# Designing a nanobody against a pyrin domain-containing protein

The target was a pyrin domain-containing protein from Percomorphaceae.

Target sequence, possibly a single domain of the protein: LGSPDLVNILDDITDEEFKTFKWNLKNERFRDIEPIKVNQLSKAERCDAVDLMVQKYDMDGAVQVMESIFKKINRNDLACTSFNLFERLTFR

Starting nanobody, numbered sequentially along the chain: QVQLVESGGGVVQPGRSLRLSCAASGSTDSIKAMGWYRQAPGKQRELVASINLVSDTTNYADSVKGRFTISRDNSKNTMYLQMNSLKPEDTAVYYCYAYVDIEDSSGNYYIEKYWGQGTQVTVSS

Predicted starting complex, target first:
């Protein structure tokens, strides 16, 4: 369980949805942590975005941010997938 | 806010059964998973059983598989742990927990963990 699992989830969204995902990510104020900077995200691919999220928020935080953003972009199916990953991390 | 109240603990002889209950109240629509941890004297708290309300799956610690069963009553937001064939090593304080989806004032979502106060289970001859 790790970064590849997060990339797999992002592989299930379109390029248009990923653009919206990144827009939400640059505006995310998870637990008052400063958001990922715009210049880091503008050219980021899915794997780059995951690396940035894990660096900024740790694995547990990255999964929670992913769930939050999927709710915001109306992908509740992937928000549920993200919650299931989060719960699996707590069993380790 | 979610509140969890455990009940059903007690003192029993080895081989007997107990049923624990965890009643959830408050903002219960946001509960995503529930389960039980236990902590024996001098030991770390350990996961016993969980039910994932999103995937409708259950999980058990190896030490309790086949003996304990987790279930719930959706209409009352009450979770149960049926504990059969109890052993002295099951002696512990049992804690109910829940994962709850919280929306903050900025519209961001968090997963928070809530705990009950615990109920003592003692298995001794």
């Amino acid at each position: 369980l790790g970064s590849p699992d997060l990339v797999n989830i992002l592989d299930d969204i379109t390029d248009e949805e990923f653009k919206t995902f990144k827009w939400n990510l640059k505006n995310e104020r998870f637990r008052d942590i400063e958001p990922i900077k715009v210049n880091q995200l503008s050219k980021a691919e899915r794997c780059d975005a995951v690396d940035l999220m894990v660096q900024k928020y740790d694995m547990d935080g990255a999964v929670q941010v992913m769930e939050s953003i999927f709710k915001k972009i109306n992908r509740n199916d992937l928000a549920c997938t993200s919650f299931n990953l989060f719960e699996r991390l707590t069993f380790r | 806010q979610v509140q969890l109240v455990e009940s059903g603990g007690g003192v029993v002889q080895p081989g007997r059964s107990l049923r624990l209950s965890c009643a959830a109240s408050g903002s219960t629509d946001s509960i995503k998973a529930m389960g039980w941890y236990r902590q024996a004297p001098g030991k770390q708290r350990e996961l016993v059983a969980s039910i994932n309300l999103v995937s409708d799956t259950t999980n058990y610690a190896d030490s309790v598989k086949g003996r304990f069963t987790i279930s719930r009553d959706n209409s009352k937001n009450t979770m149960y742990l049926q504990m059969n064939s109890l052993k002295p090593e099951d002696t512990a304080v049992y804690y109910c927990y829940a994962y709850v989806d919280i929306e903050d004032s900025s519209g961001n979502y968090y997963i928070e963990k809530y705990w009950g106060q615990g109920t003592q289970v003692t298995v001794s001859s």

All structures and binding outcomes described here came from computation, and none was measured.

## CDR3 and the edge of CDR2

The first design, I111L in CDR3, was predicted to weaken binding. The binder's Ile111 had rested against target Gln64, Phe83 and Phe86, with a backbone hydrogen bond to Gln64. With leucine, the model could not place the nanobody reliably. The two side chains are equal in size and similarly hydrophobic, so shape may have mattered. The starting sequence remained the baseline.

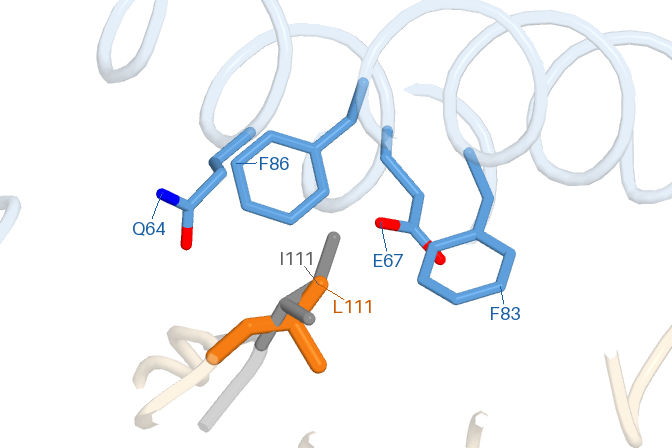
I111L near target Gln64, Glu67, Phe83 and Phe86, with the old side chain in gray, the new one in orange and target residues in blue. Only one of the repeated predictions is pictured each time, with dashes for its possible hydrogen bonds; a bond that most other predictions lack is treated as absent in the text.

With Y110F/I111S, the modelled interface deteriorated, and no dependable binding geometry emerged. The pair removed the hydroxyl from binder Tyr110, which had lain against target Phe30, and made position 111 small and polar. Losing hydrophobic cover for target Phe83 and Phe86 was a plausible cost, though neither mutation was tested alone.

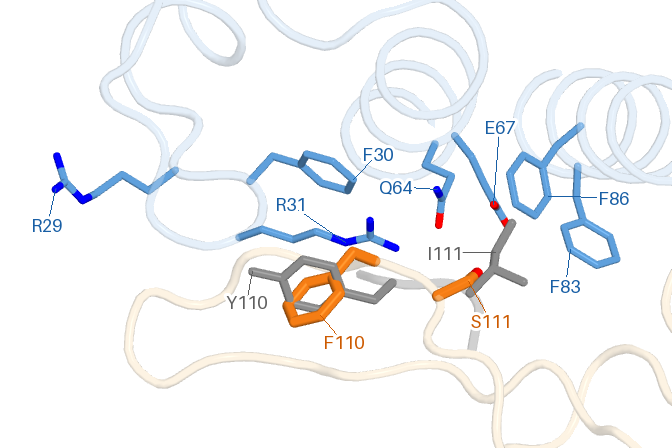
Y110F/I111S with nearby target residues, including Phe30, Gln64, Phe83 and Phe86.

S55E, in CDR2, made the nanobody less likely to bind, by the model. Binder Ser55 had only grazed target Asn84, yet a longer, negatively charged side chain left the complex uncertain. So faint a contact did not explain the result.

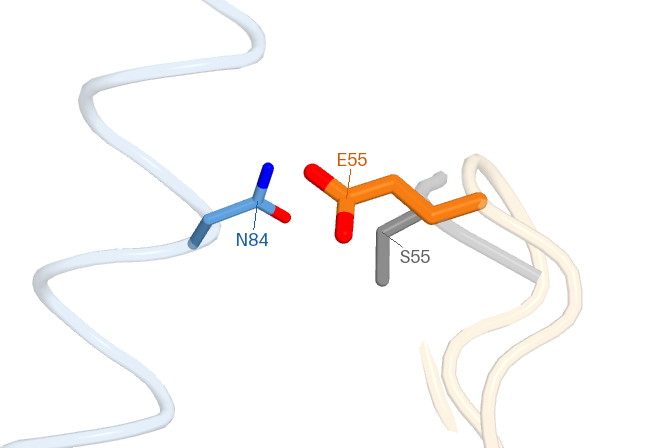
S55E beside target Asn84, with the variant laid onto the baseline's pose.

## Position 52 and the middle of CDR3

N52I/Y110G was predicted to strengthen binding and became the baseline. In CDR2, Asn52 had hydrogen-bonded to target Asn84 and Glu87, whereas isoleucine leaned on Phe83 and Glu87. In CDR3, Gly110 gave up the tyrosine's packing and only brushed target Phe30, Arg31 and Gln64.

The nanobody also shifted. Its Tyr99, Ser106 and Tyr109 gained hydrogen bonds to target Thr90, Arg29 and Glu28, respectively, while its Val54 left target Cys80 and Phe83, and its Asn108 lost a hydrogen bond to target Lys72. A nonpolar partner for Phe83 and a less bulky loop may together have favored this arrangement.

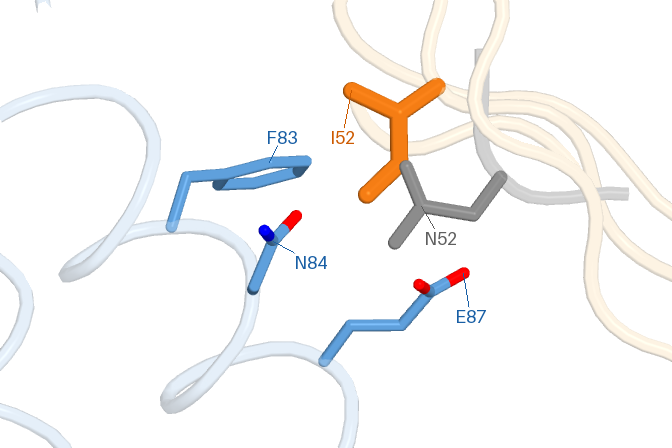
N52I beside target Phe83, Asn84 and Glu87.

G107V was predicted to destabilize the complex severely. Binder Gly107 had made only glancing contact with target Arg29, but the valine variant had no convincing placement. Glycine allows backbone angles that a branched residue resists, so the loop's shape may have been at stake.

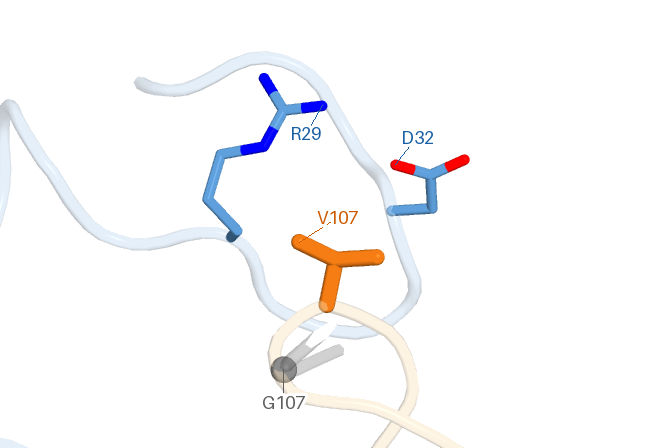
G107V near target Arg29 and Asp32.

I52N, which restored the original asparagine while keeping Gly110, left the nanobody far less likely to bind, by the model. Ile52 had sat against target Phe83 and Glu87, and without it the binding mode became unclear. This isolated the isoleucine as important in this background, probably because its hydrocarbon suited the phenylalanine ring.

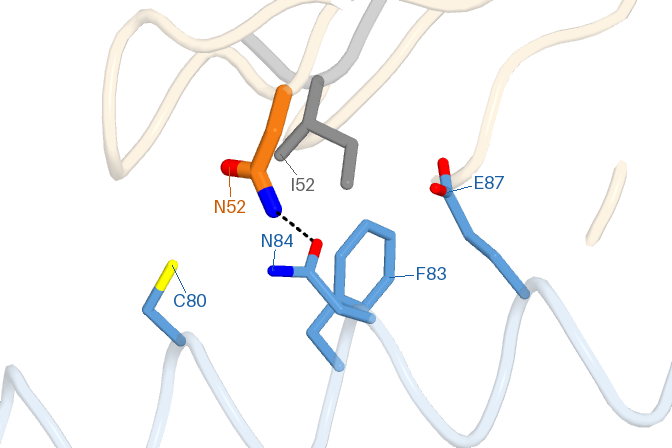
I52N with target Cys80, Phe83, Asn84 and Glu87.

## Facing target Phe86 and Thr90

The modelled interface deteriorated sharply with S50T/Y99I. Ser50 in CDR2 had hydrogen-bonded to target Glu87, while Tyr99 in CDR3 had touched target Phe86 and hydrogen-bonded to Thr90. The variant could not be positioned with confidence, and this design alone could not separate the two mutations.

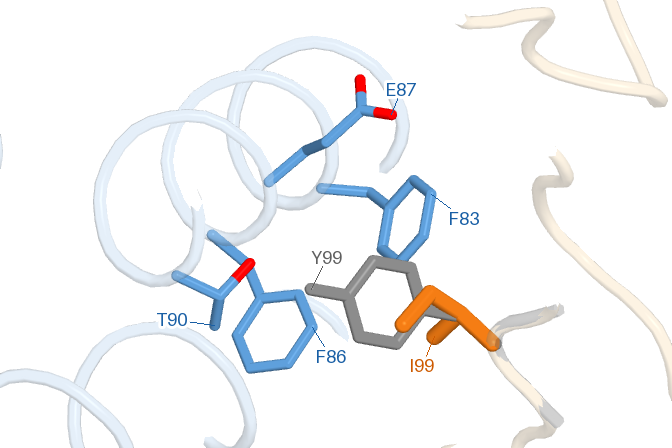
Y99I from S50T/Y99I, laid onto the baseline's pose near target Phe83, Phe86, Glu87 and Thr90.

Y99I alone was predicted to weaken binding greatly, again leaving no trustworthy arrangement. Replacing the tyrosine was therefore enough to do the damage. Isoleucine is hydrophobic, but it lacks the reach, flat ring and hydroxyl that seemed to let tyrosine serve both target Phe86 and Thr90.

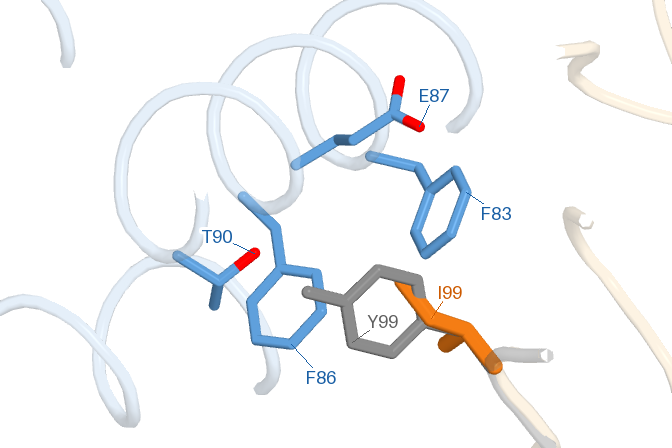
Y99I alone, laid onto the baseline's pose beside target Phe83, Phe86, Glu87 and Thr90.

Y99I/G110H was much less likely to bind, by the model. Histidine put a ring back at binder position 110, near target Phe30, Arg31 and Gln64, but the complex stayed unresolved. Whatever its own effect, it did not make up for losing Tyr99.

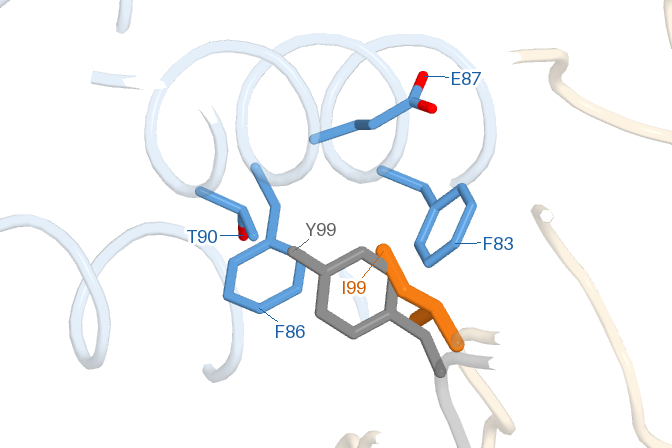
Y99I from Y99I/G110H, near target Phe83, Phe86, Glu87 and Thr90.

## Charged side chains in CDR1 and CDR3

K32R/M34T, in CDR1, was predicted to destabilize the complex. Arginine kept the lysine's salt bridge to target Glu67, its contact with Phe83 and its proximity to the like-charged Lys71. Binder position 34 had no steady contact before or after, but binder Asp101 lost its salt bridge to target Lys71. That loss, or altered packing inside the nanobody, may have contributed.

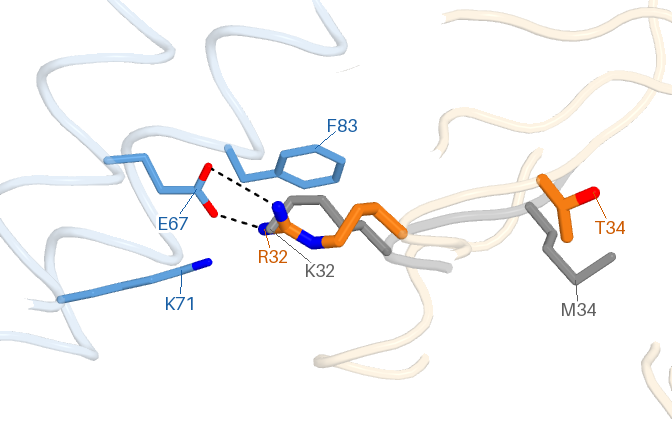
K32R/M34T with target Glu67, Lys71 and Phe83.

With S106E/I111R, the modelled interface improved, and both mutations joined the baseline. Glu106 retained a backbone hydrogen bond to target Arg29 and added a salt bridge to it. Arg111 preserved backbone hydrogen bonds to target Arg31 and Gln64, still lay against Gln64, Phe83 and Phe86, and formed a salt bridge with Glu67. Arginine's long stem apparently stood in for isoleucine while its tip reached an opposite charge.

Elsewhere, binder Ala33, Ile52 and Tyr97 gained contact with target Phe91. Binder Lys32 lost its salt bridge to target Glu67, Ala33 left target Phe83, and Ser50 lost its hydrogen bond to target Glu87. Neither mutation could be credited separately.

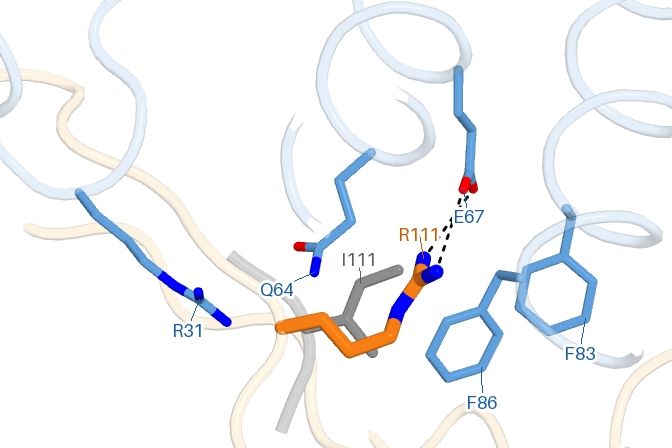
I111R among target Arg31, Gln64, Glu67, Phe83 and Phe86.

K113R was predicted to weaken binding. Binder Lys113 had no consistent target contact, and arginine merely skimmed target Thr90. Binder Ala33 moved from target Phe91 to Phe83, and Ser50 traded Phe91 for a hydrogen bond to target Glu87. Binder Tyr37 gained contact with Phe91, while Ile52 lost contact with Glu87. These mixed changes offered no clear cause.

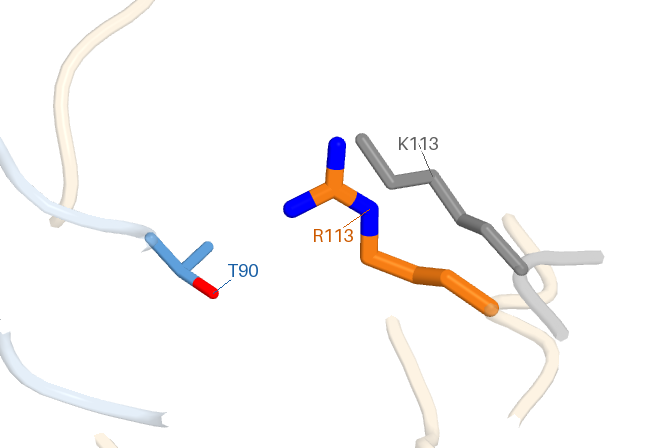
K113R beside target Thr90.

## Around the target's phenylalanines and Arg29 loop

A33V/Y99T made the modelled interface deteriorate greatly. Binder Tyr99 had spanned target Phe86, Thr90 and Phe91, whereas the shorter threonine made no steady contact. Binder Val33 met target Phe83 in place of Phe91. The nanobody's Ser50 and Ile52 also lost Phe91, although its Tyr37 gained it. The pair seemed to dismantle much of the cluster around that ring.

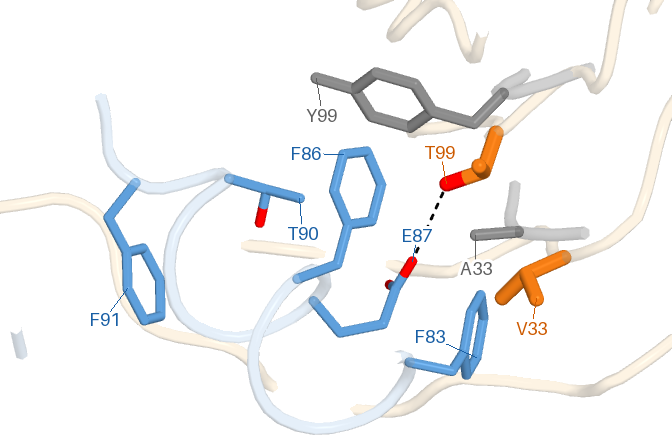
A33V/Y99T with target Phe83, Phe86, Glu87, Thr90 and Phe91.

By the model, G107I was far less likely to bind. The binder's glycine had only a light contact with target Arg29, yet isoleucine left no credible docking arrangement. The resemblance to G107V suggested that this part of CDR3 needed glycine's small size or backbone freedom.

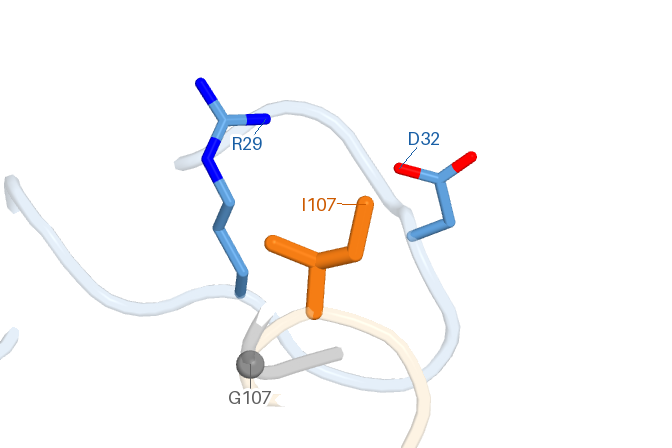
G107I near target Arg29 and Asp32.

S50D/G110R was predicted to destabilize the complex strongly. Binder Ser50 had rested on target Phe91, but aspartate instead put a negative charge near target Glu87. Binder Arg110 made just a marginal contact with target Arg31. The nanobody shifted, and its Ala33, Ile52 and Tyr97 all lost Phe91, despite new contacts with target Phe83 and Arg29. Charge repulsion was a plausible cause, though added bulk at 110 could also have contributed.

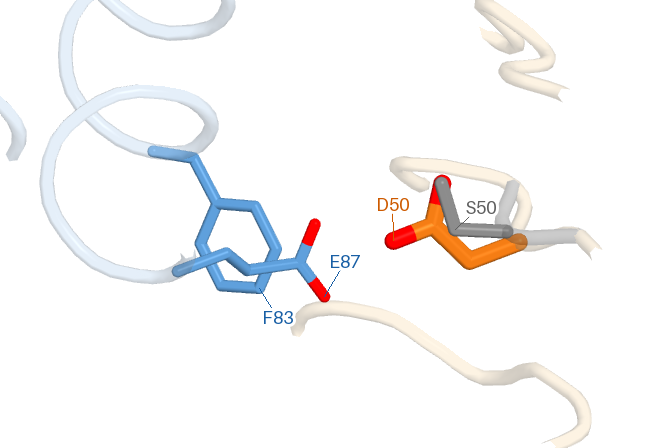
S50D near target Phe83 and Glu87, with the old binder laid onto the new pose.

I52N/R111S brought a large predicted weakening of binding, and the model settled on no reliable structure. Binder Ile52 had contacted target Phe83, Glu87 and Phe91, while Arg111 had covered target Phe83 and Phe86 and paired with Glu67. Two short polar replacements probably sacrificed both the packing and the charge pairing.

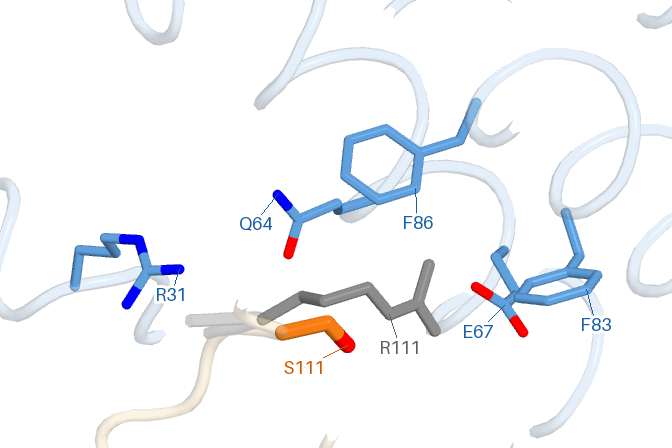
R111S with target Arg31, Gln64, Glu67, Phe83 and Phe86.

## The neighbors of target Phe91

Y97L, at the base of CDR3, was predicted to stabilize the complex and was carried into the baseline. Tyr97 had touched target Phe91, whereas leucine had no lasting contact with the target. The contacts did not explain the gain, although a smaller residue might have eased local crowding.

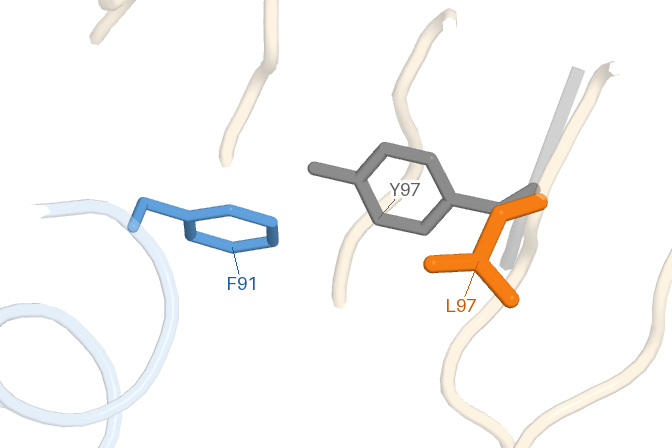
Y97L near target Phe91.

With Y99H/G107F, the modelled interface deteriorated severely. Binder His99 kept target Phe91 and hydrogen-bonded to Glu87, but lost the tyrosine's contacts with Phe86 and Thr90. Binder Phe107 only grazed target Arg29, Arg31 and Asp32, and its neighbor Glu106 lost the backbone hydrogen bond to Arg29. Target Phe91 gained binder Tyr37 and Leu97 as partners but lost Ile52 and a hydrogen bond from Asn59. Both the smaller ring at 99 and a disturbed loop may have mattered.

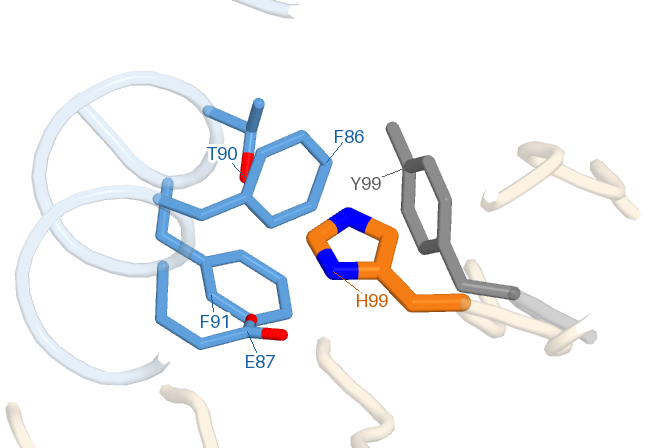
Y99H beside target Phe86, Glu87, Thr90 and Phe91.

N59D/Y99K made the nanobody much less likely to bind, by the model. In CDR2, Asn59 had hydrogen-bonded to the backbone of target Phe91, while aspartate, whose side chain lacks the amide donor, made no steady contact. Binder Lys99 reached target Thr90 and Phe91 and hydrogen-bonded to Thr90, but missed Phe86. Binder Ile52 lost Phe91, and Tyr37 gained a hydrogen bond to that residue's backbone. The new polar contacts apparently could not offset the losses.

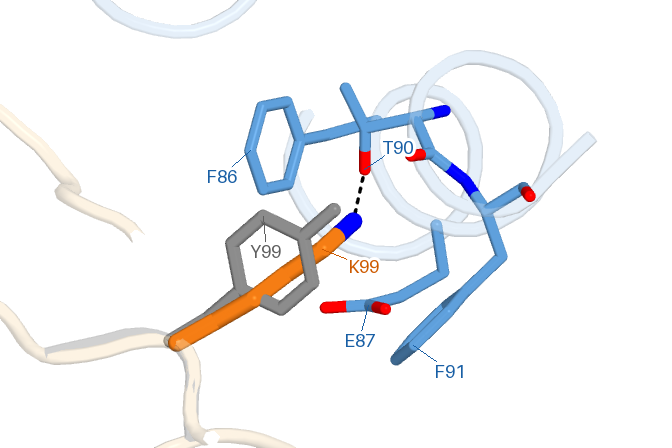
Y99K beside target Phe86, Glu87, Thr90 and Phe91.

## The whole interface

The best design combined N52I/Y97L/S106E/Y110G/I111R. It had a confidently modelled interface and was predicted to be far more likely to bind than the starting nanobody.

Final sequence: QVQLVESGGGVVQPGRSLRLSCAASGSTDSIKAMGWYRQAPGKQRELVASIILVSDTTNYADSVKGRFTISRDNSKNTMYLQMNSLKPEDTAVYYCLAYVDIEDSEGNYGREKYWGQGTQVTVSS

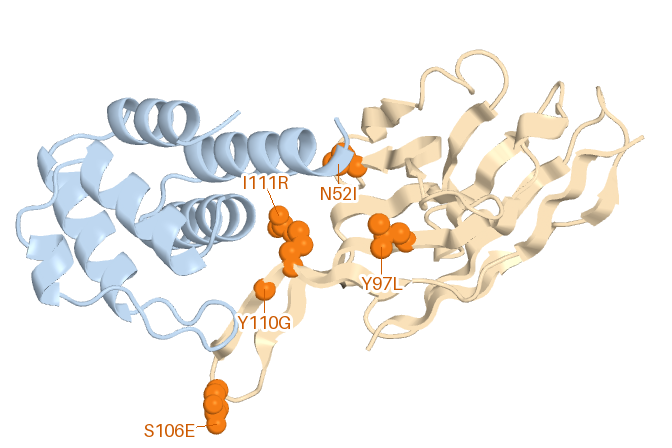
The final complex, with the target in pale blue, the binder in pale orange and side chains that differ from the start as orange spheres.

The predictions favored a binder that covered the target's Phe83, Phe86 and Phe91. That meant a hydrophobic isoleucine at binder position 52 and a large aromatic tyrosine at 99, where every design with a replacement fared far worse. At 111 they favored arginine, introduced alongside Glu106, which combined packing with a salt bridge to target Glu67. The binder's small Ala33 and Ser50 joined framework Leu47 around target Phe91, Asn59 hydrogen-bonded to that residue's backbone, and leucine was preferred to tyrosine at 97.

Along the target loop from Glu28 to Asp32, the favored CDR3 had glycines at 107 and 110. Binder Tyr109 paired backbone to backbone with target Arg29 and Arg31 and hydrogen-bonded to Glu28 and Ser68, while binder Glu112 formed a salt bridge with Arg31, though neither binder position was varied. Glu106 kept its backbone hydrogen bond to target Arg29 in the final model, without the earlier salt bridge.

The predictions argued against bulky residues at binder position 107, asparagine at 52 alongside Gly110, and the loss of Tyr99. Less directly, since these came in paired mutations, they also disfavored serine at 111 and an acidic side chain at 50, beside target Glu87.